# Fitting a helical minibinder to a CBS domain protein

Oily side chains tend to bind well when buried against one another, while charged ones give up their water only at a cost. This site, on a CBS domain containing membrane protein from Eubacteriales, presented both: leucines and isoleucines lay among lysines, aspartates and an arginine, and a 71-residue minibinder had to accommodate the mixture.

Target sequence: MNILFFLTPKIEVAYIFDTFTVRQALETLKKRGFSAIPMIDKNGKYIGTVTEGDLLWYVLEHREDDPENFDKVKIKQIVRRKNHCAVRADKKIEELVDLVKNQNFVPVLDDDDRFIGIVTRRVIMQYCTEAMVPNSKGKAIV

Starting binder: DDELDEELEEIDEEHYEAELKIWKEFKEANKNGENDEESEEKRQREYLRKLRAANKEYIKKTEEAEKKFSQ

Modelled complex:
């Protein structure tokens, strides 16, 4: 089954721009309670995913710097420790199972590398669970 | 400038509305459409085609606005 059937579309996803400052990214993750957030450019192209771990290590490595730097440094400039691997929109849901072992969601891109949404680990696990436990609709008959 | 910002905000709202409309149409087509692989692929290609067109229009409008107010 194609992944677009399981898509959380971009209009329903919290994301940040690559021009956000470190402080803006921190506040966004804090406000939303997310451990990771997609980052796009002004044209909607997927740049990468920023995690709480990325920001934690940036803050610790720069703790002796002027705190005003958090308002000046752009989020695209920080080191990201893990890649959230993105996929093209033509993939089947079964092809994402191995990816979500190590990432909480899979970014989905069109043919122009534009971010169109995500497929979450939760949705993939729900699909897998339904495939393993058939006939829930038929239990009244049995 | 404030005038550019206002125009970009209108363009952003139009794009959001276009994206929402395209998504809702895709969801409705999947709900009402045939479940065979060929029909699903056709609906998926149409969704992606409409998104690409909307994104190209958005970029065009933002570039035209920036050019208009840069003199």
């Amino acid at each position: 089954m194609n992944i677009l059937f399981f898509l959380t579309p971009k209009i329903e996803v919290a994301y940040i721009f690559d021009t956000f400052t470190v402080r803006q990214a921190l506040e966004t993750l804090k406000k939303r309670g997310f451990s990771a957030i997609p980052m796009i450019d002004k044209n909607g192209k997927y740049i990468g995913t920023v995690t709480e771990g990325d920001l934690l290590w940036y803050v610790l490595e720069h703790r002796e710097d002027d705190p005003e730097n958090f308002d000046k440094v752009k989020i695209k400039q920080i080191v990201r420790r893990k890649n959230h691997c993105a996929v093209r929109a033509d993939k089947k849901i079964e092809e994402l199972v191995d990816l979500v072992k190590n990432q909480n969601f899979v970014p989905v891109l069109d043919d122009d590398d534009r971010f169109i949404g995500i497929v979450t680990r939760r949705v993939i696990m729900q699909y897998c669970t339904e495939a393993m436990v058939p006939n829930s609709k038929g239990k009244a008959i049995v | 400038d404030d005038e550019l910002d206002e125009e970009l905000e209108e363009i952003d709202e139009e794009h959001y509305e276009a994206e929402l409309k395209i998504w809702k149409e895709f969801k409705e087509a999947n709900k009402n459409g045939e479940n065979d692989e060929e029909s699903e692929e056709k609906r998926q290609r149409e969704y992606l085609r409409k998104l690409r067109a909307a994104n190209k229009e958005y970029i065009k409008k933002t570039e035209e606005a920036e050019k208009k107010f840069s003199q």

Every structure and binding effect described here was computed, not measured.

The binder's first helix began against the target's Leu4, Leu7, Pro9, Lys10 and Ile11. Its second ran from the target's Asn2 and Leu4 past Ala89 and Ile116 to Arg114 and Asn43. Each mutant was made from the running best, initially the starting binder.

## Phe26 to Tyr, Gln44 to Pro, Tyr47 to Thr

Compared with the running best, this mutant showed a large loss of predicted affinity. No reliable bound structure emerged. Phe26 and Gln44 had packed on the target's Leu4, which Tyr47 grazed, so one patch was disturbed from several sides. Proline may also have distorted the second helix, though no swap was isolated.

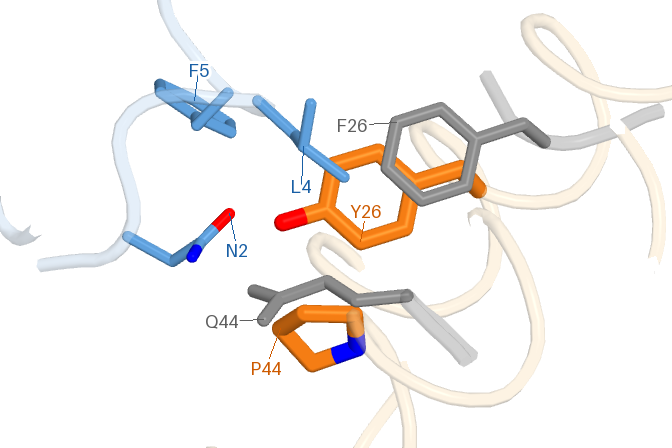
Gln44 to Pro and Phe26 to Tyr near the target's Asn2, Leu4 and Phe5, with old side chains gray, new ones orange and target residues blue. The close-ups each come from a single predicted structure, whose polar contacts are dashed; the text counts only contacts that most of the models share.

## Glu40 to Ile

Against the target, the Ile40 mutant was predicted to perform worse than the running best. Neither side chain made steady contact, but the binder's Trp23 lost its packing on the target's Leu7. The effect may have been indirect.

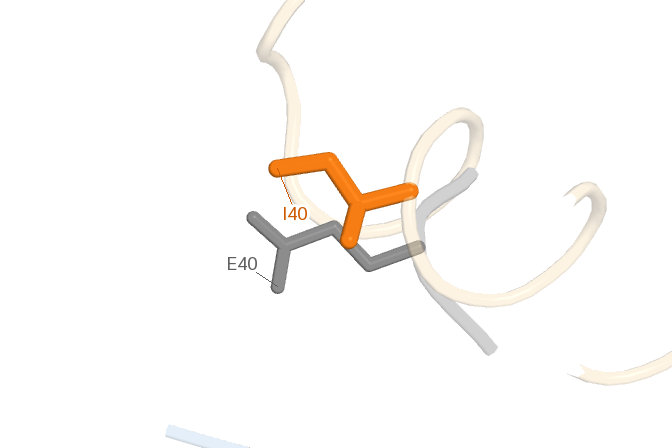
Glu40 to Ile, with no target residue close enough to draw.

## Gln44 to Asn

The computed effect of this swap on binding was strongly positive, and the mutant became the running best. Asn44, on the second helix, kept the hydrogen bond to the target's Asn2 and the packing on Leu4, but no longer packed against Asn2. Asparagine carries the same amide on a shorter, less flexible arm, which perhaps fitted this spot with less strain.

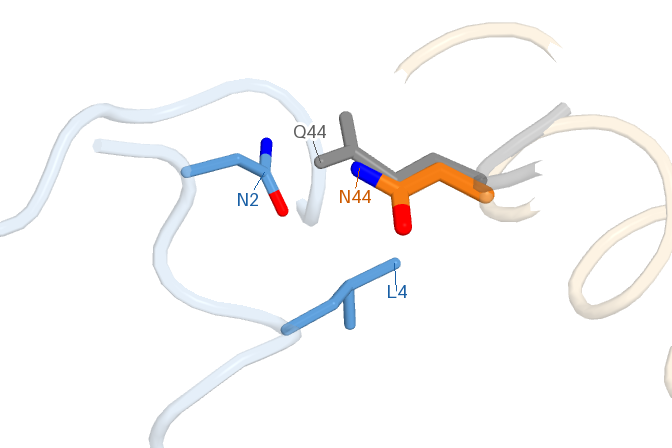
Gln44 to Asn beside the target's Asn2 and Leu4.

## Lys56 to Asp

With Asp56, the binder's engagement with the target was expected to be preserved, and the running best stayed. Lys56 had lacked a steady partner. Aspartate formed a salt bridge with the target's Arg114 but also approached its negative Asp112, so attraction and repulsion may have cancelled.

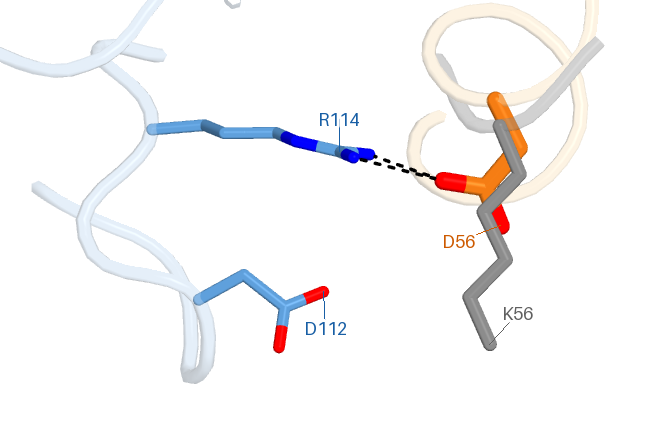
Lys56 to Asp near the target's Asp112 and Arg114.

## Phe26 to Tyr, Leu51 to Ile, Tyr58 to Glu

Per the model, these swaps probably impaired recognition severely. Phe26 had packed on the target's Leu4 and Leu51 on Ile116, whereas their replacements only brushed those partners. Glu58, like the tyrosine, stayed peripheral. The binder's Arg52 gained packing on Asp112, but its Glu37 lost a salt bridge to Lys92. Looser hydrophobic packing was a plausible cause, since even similar side chains fill space differently.

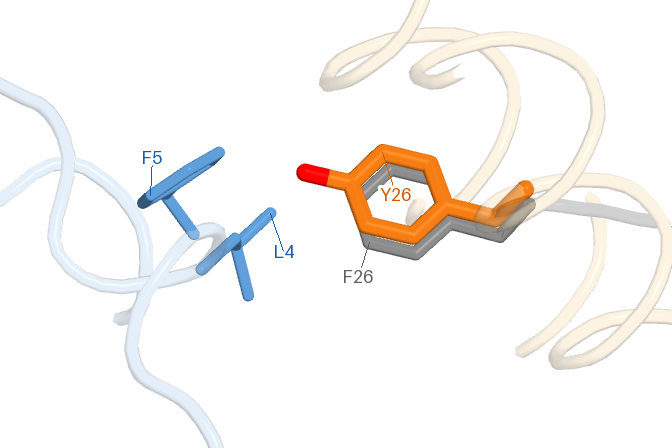
Phe26 to Tyr beside the target's Leu4 and Phe5.

## Leu20 to Val, Asn55 to Ile, Glu66 to Asn

Set against this mutant, the running best was predicted to remain the better binder. Val20 still packed on the target's Ile11 and Ile55 on Arg114, while Asn66 gave up a faint contact with Lys42. Elsewhere, the binder's Glu19 and Glu37 lost their salt bridges to Lys10 and Lys92. Valine and isoleucine branch near the backbone and may have shifted the helices subtly.

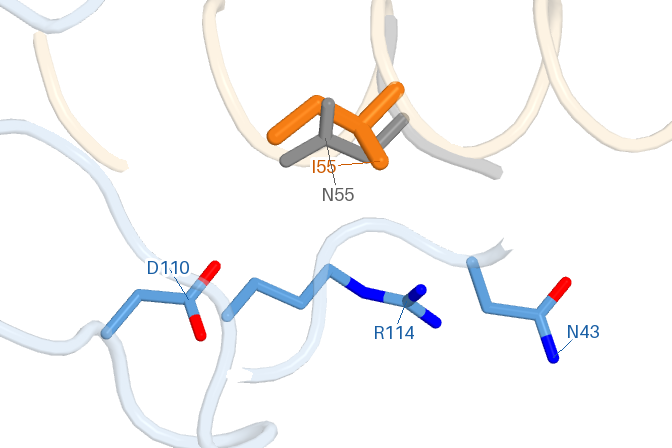
Asn55 to Ile near the target's Asn43, Asp110 and Arg114.

## Trp23 to Leu, Phe26 to Ile, Asn55 to Asp

This mutant showed far lower predicted affinity than the running best, and could not be placed confidently on the target. Trp23 had spanned the target's Leu7, Pro9 and Ile11, with Phe26 covering Leu4. Smaller side chains probably could not replace those broad rings, although the new charge at position 55, formerly against Arg114, may have contributed.

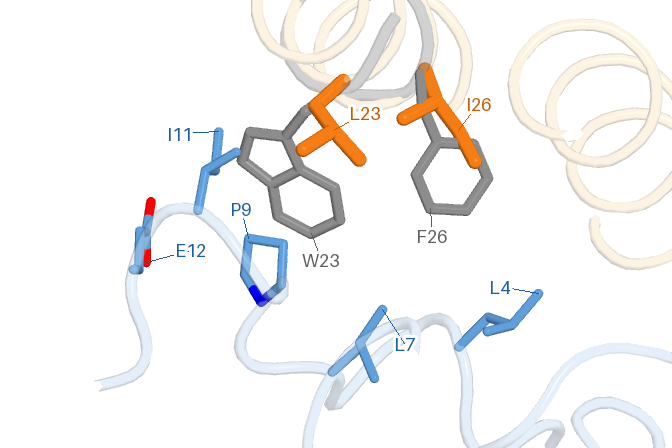
Trp23 to Leu and Phe26 to Ile, laid onto the earlier design's pose, with the target's Leu4, Leu7, Pro9, Ile11 and Glu12.

## Glu19 to Gln

The Gln19 mutant performed on par with the running best in the predictions and was not kept. This first-helix position lost its salt bridge to the target's Lys10 but still packed on Ile11, while Trp23 slipped off Ile11. The bridge appeared dispensable, as ion pairs competing with water often are.

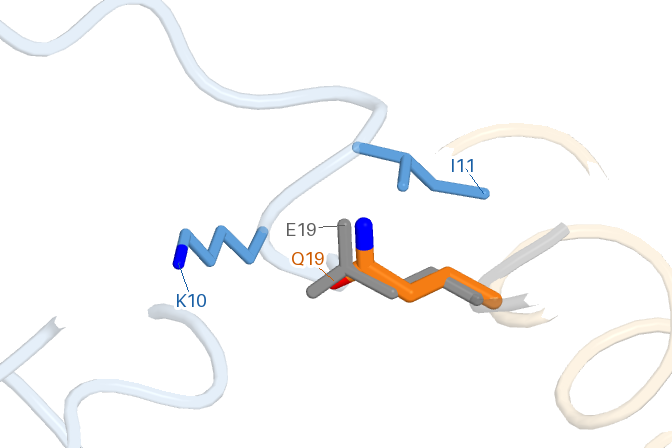
Glu19 to Gln beside the target's Lys10 and Ile11.

## Leu48 to Tyr, Asn55 to His, Ile59 to Leu

The modelled effect of these second-helix swaps was strongly negative, leaving the bound arrangement uncertain. The original residues had packed on the target's Leu4 and Ala89, Arg114, and Asn43, respectively. Tyrosine may have been too bulky for the space Leu48 filled, but it was not tested alone.

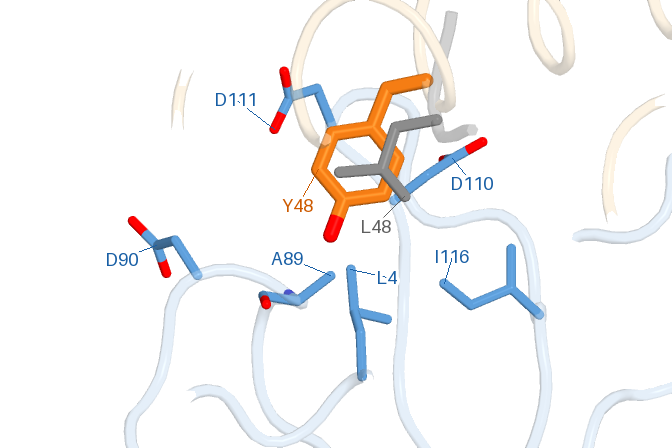
Leu48 to Tyr among the target's Leu4, Ala89, Asp90, Asp110, Asp111 and Ile116.

## Leu20 to Lys, Arg52 to Lys, Lys56 to Asp

Once the binder took on these swaps, its predicted engagement was enhanced, and all three joined Asn44 in the running best. Lys20 packed on the target's Ile11 as leucine had, presumably through its hydrocarbon stem. Lys52 kept arginine's salt bridge to Asp112, and Asp56 again paired with Arg114 while lying near Asp112. Asp56 alone had been neutral, so the gain probably involved a new lysine or the combination. The contacts did not settle which.

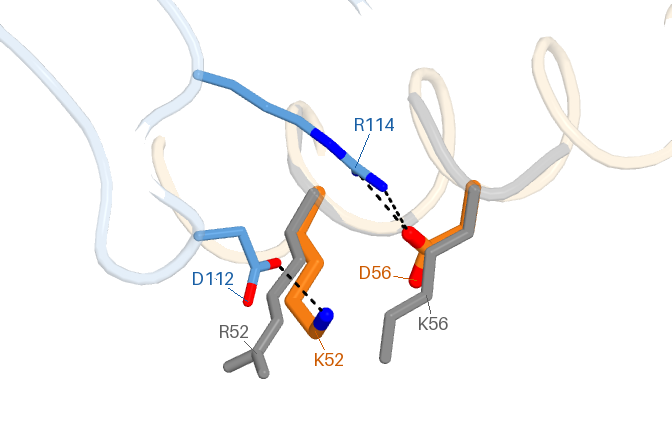
Arg52 to Lys and Lys56 to Asp facing the target's Asp112 and Arg114.

## Glu25 to Ala

According to the model, this swap probably left recognition intact, and it was not adopted. Neither residue at this first-helix position made steady contact with the target.

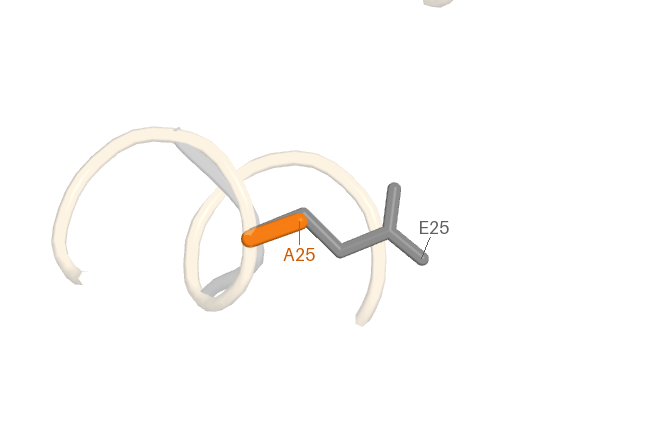
Glu25 to Ala, with no target residue near enough to show.

## Glu19 to Thr, Leu51 to Ser, Asn55 to His

The running best was expected to outperform this mutant. Thr19 lost the bridge to the target's Lys10 and only grazed Ile11, Trp23 came off Ile11, and Ser51 left Ile116 without its partner. His55 added hydrogen bonds to Arg114 and the backbone of Asn43, the binder's Asn30 gained packing on Phe5, and Asp56 moved away from Asp112. Those gains apparently could not repay the lost hydrophobic packing.

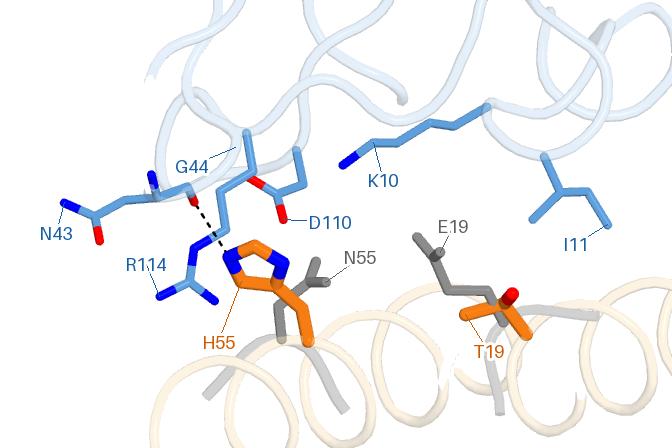
Asn55 to His and Glu19 to Thr, with the target's Lys10, Ile11, Asn43, Gly44, Asp110 and Arg114.

## Glu17 to Leu

Relative to the running best, the Leu17 mutant showed essentially unchanged predicted affinity and was set aside. Like the glutamate, this first-helix leucine found no steady partner on the target.

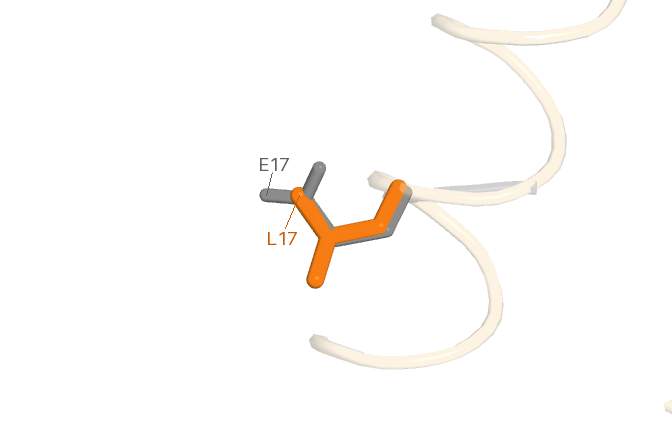
Glu17 to Leu, with no target residue within drawing range.

## Trp23 to Ile, Asn44 to Leu, Ile59 to Ala

Against the target, this mutant was computed to perform far worse than the running best. It had no dependable bound structure. The swaps removed the ring covering the target's Leu7, Pro9 and Ile11, the amide bonded to Asn2, and much of the side chain touching Asn43. With both helices altered, the causes could not be separated.

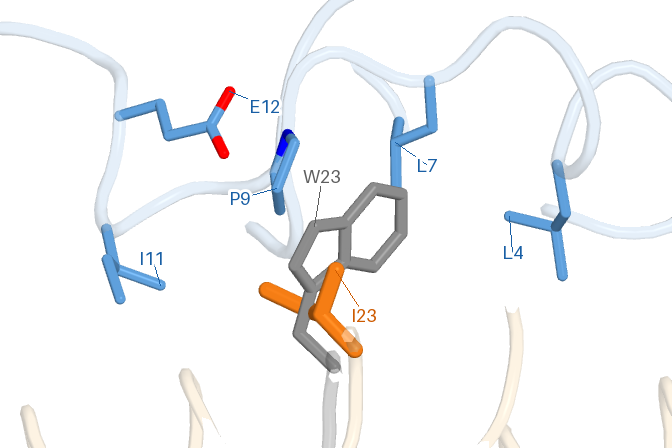
Trp23 to Ile near the target's Leu4, Leu7, Pro9, Ile11 and Glu12.

## Glu9 to Ala, Ala53 to Val, Ile59 to Thr

The predicted effect of these swaps was neutral, and none was carried forward. Positions 9 and 53 stayed clear of the target. Thr59 traded packing on the target's Asn43 for a hydrogen bond to Arg114, suggesting that this polar edge accepted either kind of contact.

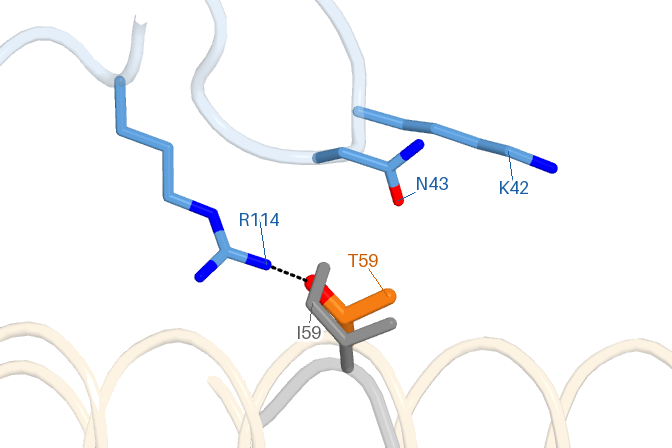
Ile59 to Thr near the target's Lys42, Asn43 and Arg114.

## Glu19 to Lys, Leu48 to Val, Lys52 to Glu

With these swaps, engagement was predicted to be badly impaired, and no convincing complex was found. The charge reversals would have turned salt bridges with the target's Lys10 and Asp112 into like-charge pairs, while valine offered less reach toward Leu4 and Ala89. Any of these could have mattered.

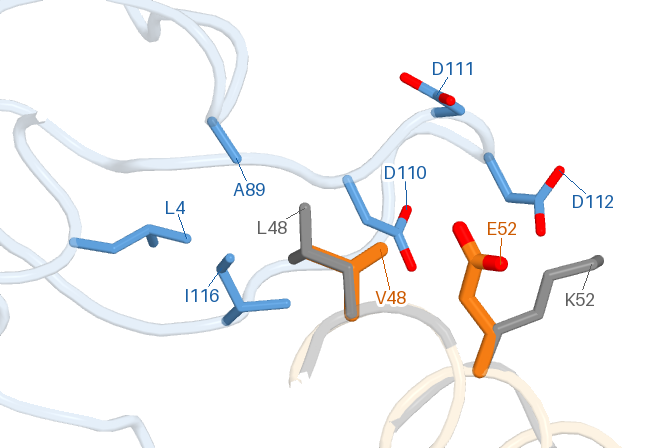
Leu48 to Val and Lys52 to Glu, laid onto the earlier design's pose, with the target's Leu4, Ala89, Asp110, Asp111, Asp112 and Ile116.

## Asp36 to Ser

Per the model, Ser36 probably left recognition unchanged, so the running best stood. This position lay in the loop between the binder's helices and had no steady target contact before or after.

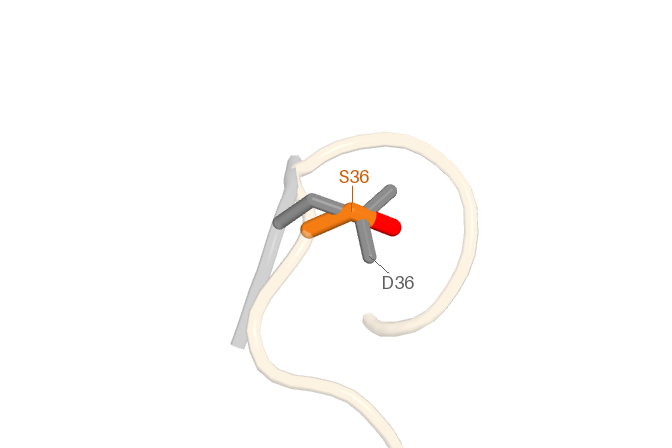
Asp36 to Ser, with no target residue close enough to appear.

## What the predictions favored

The best design combined Gln44 to Asn, Leu20 to Lys, Arg52 to Lys and Lys56 to Asp. It was predicted to bind far better than the starting binder, with a confidently modelled interface.

Final binder: DDELDEELEEIDEEHYEAEKKIWKEFKEANKNGENDEESEEKRNREYLRKLKAANDEYIKKTEEAEKKFSQ

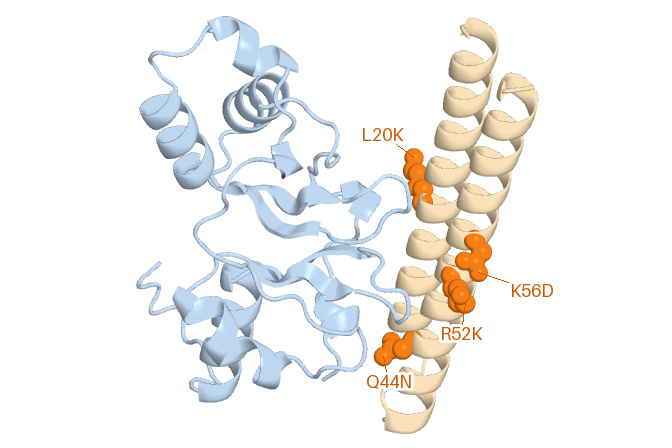
The final complex, with the target pale blue, the binder pale orange and side chains that differ from the start as orange spheres.

The predictions favored a close hydrophobic fit: the binder's Trp23 over the target's Leu7, Pro9 and Ile11, Phe26 on Leu4, Leu48 on Leu4 and Ala89, and Leu51 on Ile116. Every mutant altering one of these fared worse, though always alongside other swaps. Tyr16, Glu19 and Lys20 added further cover for Ile11.

The clearest single preference was a short amide at binder position 44, hydrogen bonded to the target's Asn2. Nearby, Glu40 bonded to the backbone of Asn2 in the final model, and isoleucine there had been unfavorable. Along the charged edge, the favored design placed Lys52 opposite Asp112, with Asn55 and Asp56 against Arg114. Position 19 tolerated a neutral amide, position 59 tolerated threonine, and swaps at 9, 17, 25, 36 and 53 made little difference.

The predictions argued against shrinking or reshaping the hydrophobic anchors, giving them up for extra hydrogen bonds, putting proline in the binding helix, or facing the target's charges with like charges that have no compensating partner.